Q: What chemical problem does this site pose?

A: The target, a nucleotide-binding protein from Pseudomonadota or one domain of it, offers a hydrophobic helical surface edged with charged residues. A binder has to cover the greasy part while accommodating the charges around it. All structures and effects on binding here are computed by a model, not measured.

Q: These are the two chains.

Target: MLKAQFSRKVFIVHGHDDGARETVARFLERIGLEAVILHEQANQGRTIIEKVVAHSDVGFAVVLLTPDDEGCVKGGTPEPRARQNVLLELGYFIGRLGRDKVCSLKRGAVEIPSDFAGVVWETMDSGGGWKQALARELEAAGHSIDWNKVMRA

Starting minibinder: MELSPEEAPDLLLELFLEMIEENPDEEDSKKYISLFFKLMTKISEEKENGEKEVNIDDFIEFVKQ

The starting design is the incumbent until a variant beats it. What happens with E26M and F37Y?

A: Both lie in binder helix 2, where E26 grazes target P80 and Q84, and F37 rests on L90, I94, F116 and V119. Predicted affinity holds steady. M26 settles against P80 and Q84, while Y37 keeps all its partners but L90, so the added hydroxyl seems tolerable.

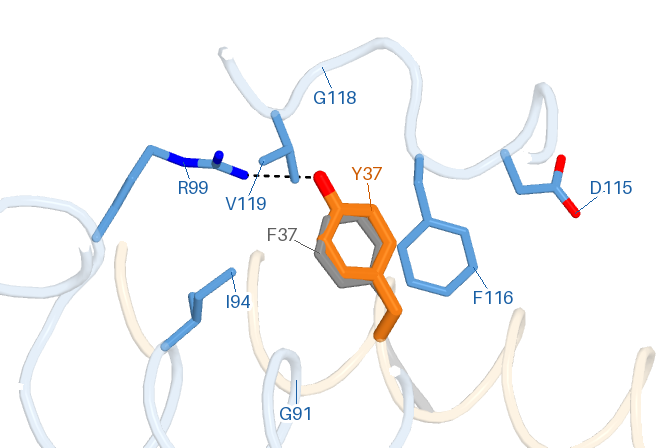
F37Y near target I94, F116 and V119, with the old side chain gray, the new one orange and target residues blue. Dashes in these pictures mark polar contacts in a single prediction; the text goes by what most predictions agree on, which may be fewer bonds.

Q: What about E6W with E14L?

A: Binder E6, in a loop, brushes target R96, and E14, in helix 1, forms a salt bridge with R46. The variant scores level with the incumbent. W6 stays peripheral, and L14 trades the bridge for contact with target I49. That charge pair may be replaceable.

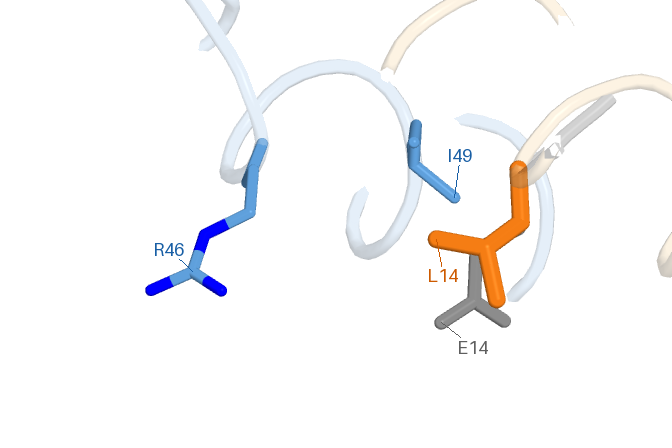
E14L beside target R46 and I49.

Q: And L17M with I33L?

A: L17, in helix 1, lies against target G45, I49 and L88. I33, in helix 2, covers Q84, L87, L88 and F116. Predicted affinity is essentially unchanged. Both replacements keep the same partners, as might be expected of similarly sized hydrophobes.

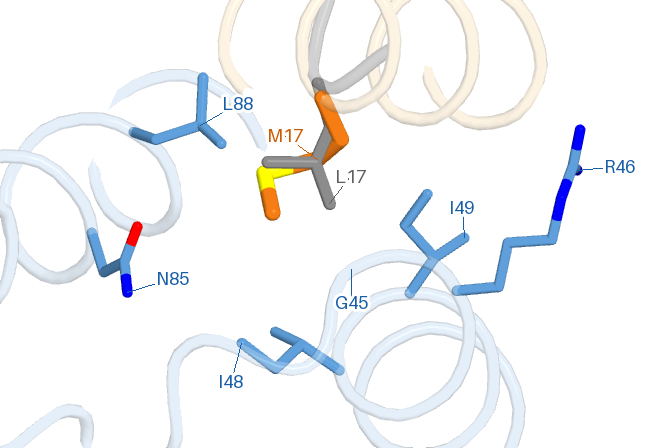
L17M among target G45, I49 and L88.

Q: How do E26A and T41I fare?

A: E26 has its light contact with target P80 and Q84, and T41, also in helix 2, skims I94 and R99. The result is a tie. A26 loses touch with the target, while I41 leans more firmly on I94 and R99. Neither edge position appears decisive.

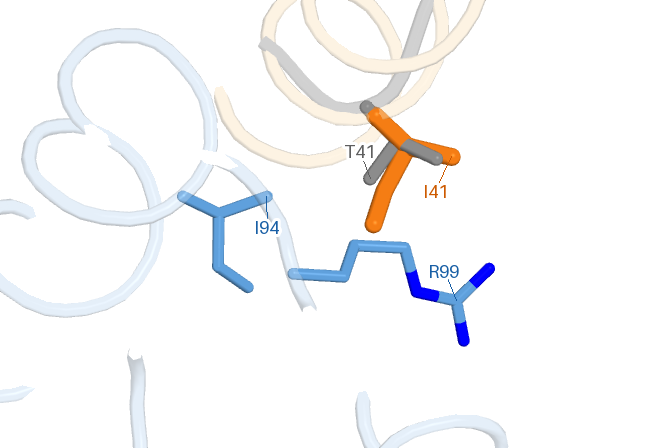
T41I next to target I94 and R99.

Q: What follows from P9Y and F36I?

A: P9, in helix 1, meets target Y92, G95 and R96. F36, in helix 2, spans L88, G91 and Y92. Predicted affinity decreases. Y9 keeps its partners and adds a hydrogen bond to the G95 backbone, but I36 reaches only L88. Glycine has no side chain, so G91 probably leaves a hollow that a ring covers better than isoleucine. Y9 could share the blame, since other helix 1 contacts shift too.

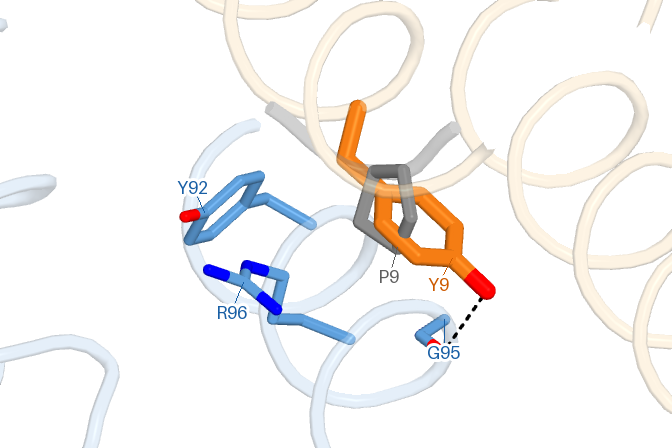
P9Y against target Y92, G95 and R96.

Q: Suppose F36I comes with K38E.

A: F36 again starts on target L88, G91 and Y92, and nearby K38 just reaches D115. This pair scores below the incumbent. I36 retains only L88, and E38 makes no lasting contact. Two losses sharing F36I point toward the missing ring, though neither isolates it.

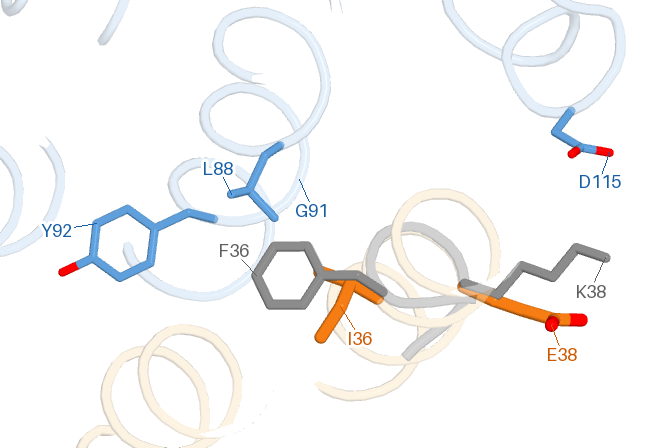
F36I and K38E with target L88, G91, Y92 and D115.

Q: What do E14G and E26D do?

A: They replace the glutamate paired with target R46 and the one fringing P80 and Q84. Predicted affinity stays about the same. G14 only grazes I49, and D26 hydrogen-bonds to Q84. Binder E18 also pairs with R46, which may explain why E14 is again dispensable.

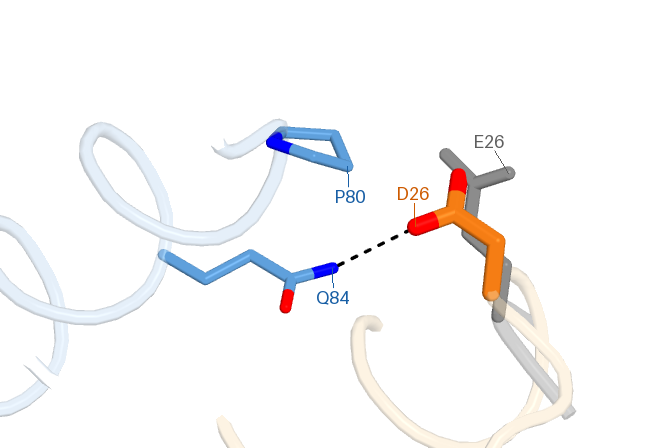
E26D near target P80 and Q84.

Q: Take E21N and E46L.

A: Binder E21, in helix 1, brushes target G45 and R46, while binder E46, in helix 2, has no regular partner on the target. The variant draws level. Neither new residue engages the target, so little seems to be at stake here.

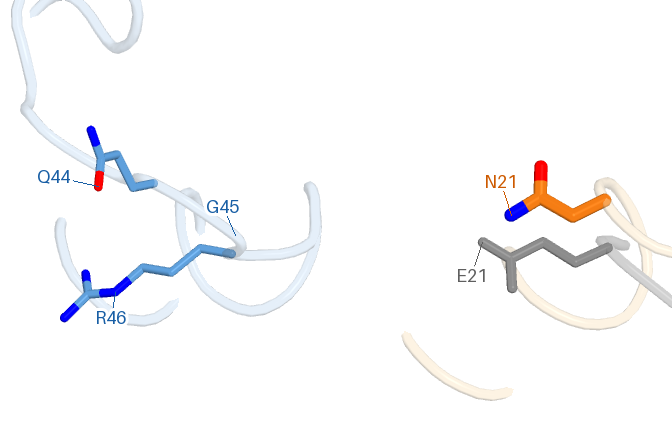
E21N near target Q44, G45 and R46.

Q: How about E6Q and F37L?

A: E6 sits at the edge of target R96, and F37 occupies the patch of L90, I94, F116 and V119. There is no clear change in predicted affinity. Q6 remains marginal, and L37 keeps only F116. The contacts do not explain why losing so much costs so little, but a ring is apparently optional at 37.

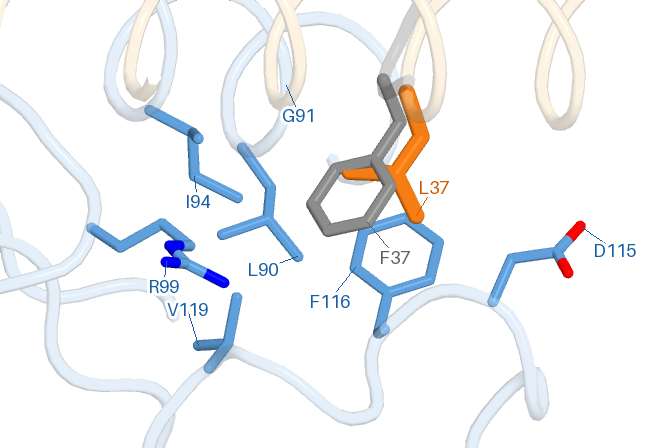
F37L facing target L90, I94, F116 and V119.

Q: Where do E6D and M40W lead?

A: E6 lightly touches target R96, and M40, in helix 2, lies across G91, Y92 and G95. Predicted affinity decreases. D6 loses contact, while W40 adds L88 to the methionine's partners. Binder F36, however, comes off G91 and Y92. Since earlier swaps at 6 were tolerated, the likelier cause is the bulky indole crowding its neighbor.

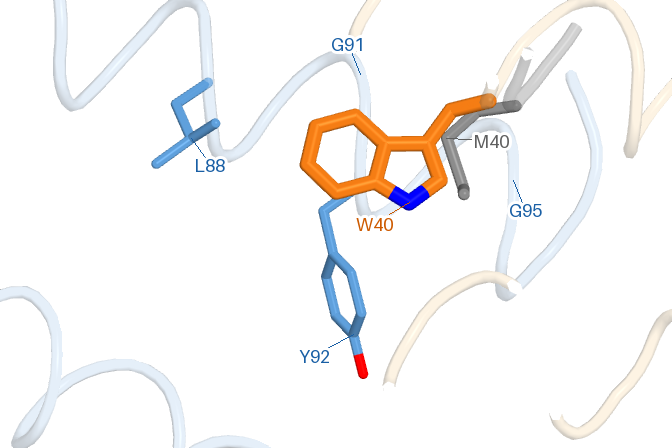
M40W over target L88, G91, Y92 and G95.

Q: And L17V with F36W?

A: L17 contacts target G45, I49 and L88, and F36 covers L88, G91 and Y92. The pair scores alongside the incumbent. V17 no longer reaches L88, but W36 keeps all three partners and hydrogen-bonds to the L88 backbone. Binder I33 and S34 lose some contacts as F37 and I43 gain others. This fits a preference for an aromatic at 36.

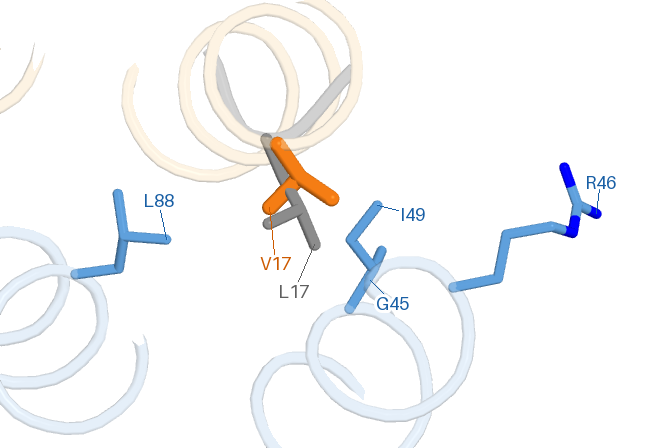
L17V beside target G45, I49 and L88.

Q: What comes of S34R and F36L?

A: S34, in helix 2, hydrogen-bonds to target D115, and F36 has its three partners, L88, G91 and Y92. The variant scores below the incumbent. R34 forms a salt bridge with D115, yet L36, like isoleucine, holds only L88. Losing the ring probably outweighs any benefit from the bridge, although R34 is not tested separately.

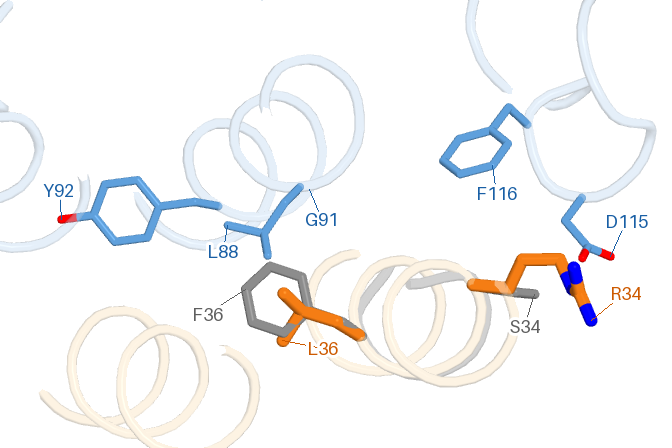
F36L and S34R with target L88, G91, Y92 and D115.

Q: Consider K30W and K47R.

A: In binder helix 2, K30 makes no consistent target contact, and K47 hydrogen-bonds to the backbone of target G95 and R96. Predicted affinity is about even. R47 preserves those bonds, and W30 spreads over target R83, Q84, L87 and P113. The loss of the salt bridge from binder D10 to R96 may offset that extra coverage.

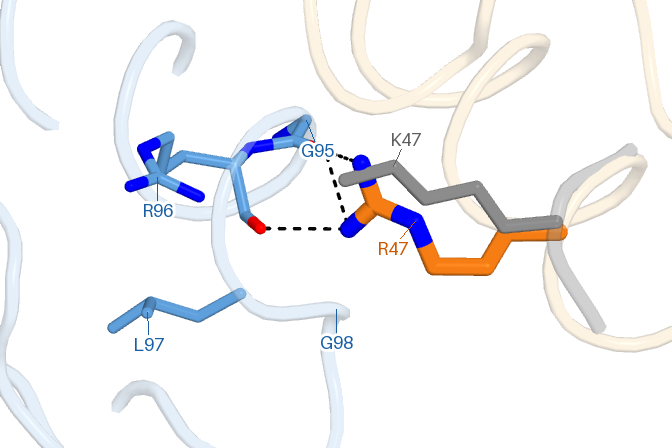
K47R near target G95 and R96.

Q: What about P5L and L17R?

A: Binder P5 is in a loop clear of the target, and L17 rests on target G45, I49 and L88. Predicted affinity increases, making this the incumbent. L5 stays out of contact. R17 gives up I49, keeps G45 and L88, and forms a salt bridge with target E89. Arginine's hydrocarbon stem can cover a leucine while its tip reaches an acid, an option methionine and valine lack. That is the likely gain, though P5L may contribute.

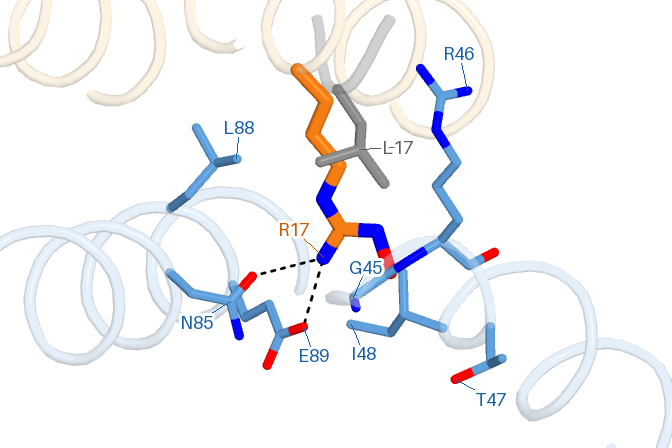
L17R among target G45, L88 and E89.

Q: On that background, what do F37T and M40V do?

A: F37 now contacts target I94, F116 and V119, and M40 covers G91, Y92 and G95. Predicted affinity decreases sharply, and the incumbent stays. T37 touches D115 and F116, V40 keeps only G91, and binder R17, I33 and S44 each lose a contact. Two short, beta-branched residues probably leave the hydrophobic center underfilled, and both suit a helix poorly. Their separate costs are unknown.

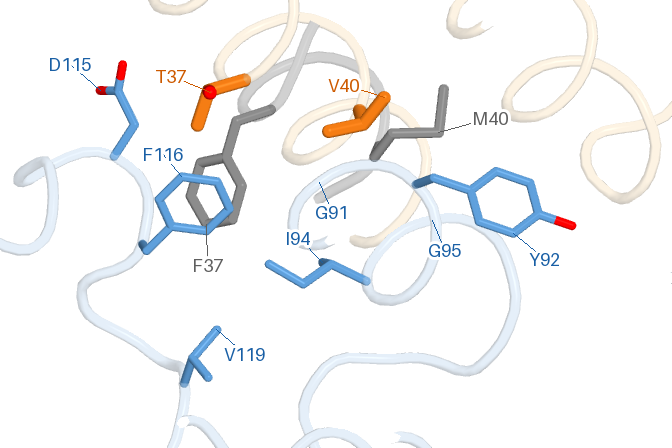
F37T and M40V facing target G91, Y92, I94, G95, F116 and V119.

Q: And K30E with L39A?

A: Neither of these helix 2 residues has a stable target contact. The variant scores above the incumbent and replaces it. E30 just brushes target Q84, and A39 remains out of contact. Elsewhere, binder L13 gains target E50, and F37 gains G91. A subtle repositioning is possible, but the contacts do not establish the cause or which swap matters.

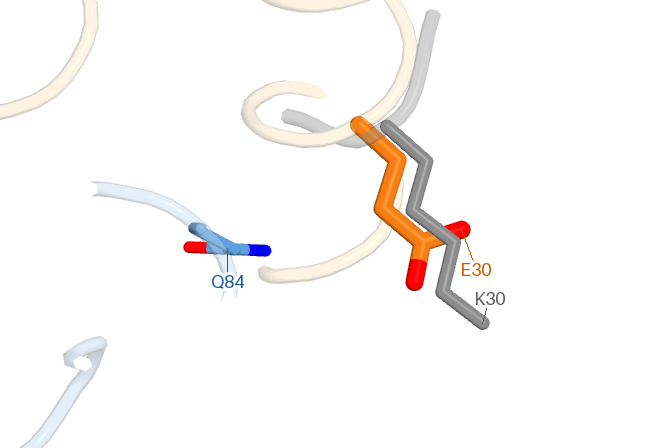
K30E beside target Q84.

Q: Which design comes out best overall?

A: The one carrying P5L, L17R, K30E and L39A. It scores above the start in predicted affinity, and its interface is modelled with confidence.

Best design: MELSLEEAPDLLLELFREMIEENPDEEDSEKYISLFFKAMTKISEEKENGEKEVNIDDFIEFVKQ

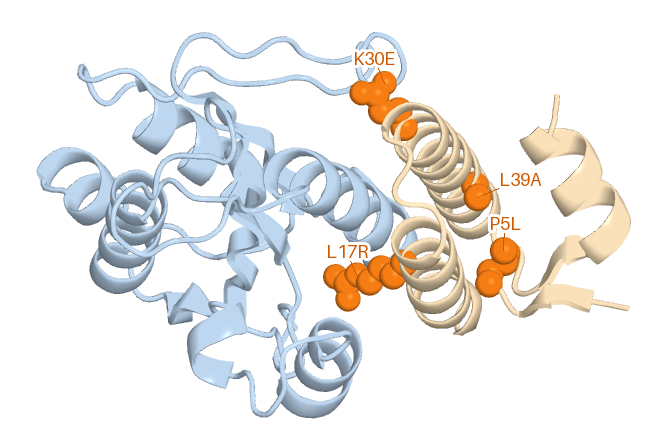
The final complex, with the target pale blue, the binder pale orange and side chains that differ from the start as orange spheres.

Q: So what does this target want from a binder?

A: The predictions favor hydrophobic coverage of the target helix running from Q84 to R96, plus nearby F116 and V119. Binder position 36 does best with an aromatic, phenylalanine or tryptophan, over L88, G91 and Y92. Position 40 suits flexible methionine across G91 and G95. Position 37 accepts phenylalanine, tyrosine or leucine, and 33 takes isoleucine or leucine. Binder P9 and L13 complete the cover around target Y92.

At the rim, the predictions favor arginine at 17, reaching target E89. The best design also keeps binder D10 paired with R96, E18 with R46, S34 with D115 and K47 with the backbone of G95 and R96, though these are not shown to be essential. Binder positions 6, 14, 21 and 26 look permissive.

The predictions argue against isoleucine or leucine at 36, tryptophan at 40, and shrinking 37 and 40 together. Extra contacts at the edge do not seem to make up for a poorly filled center.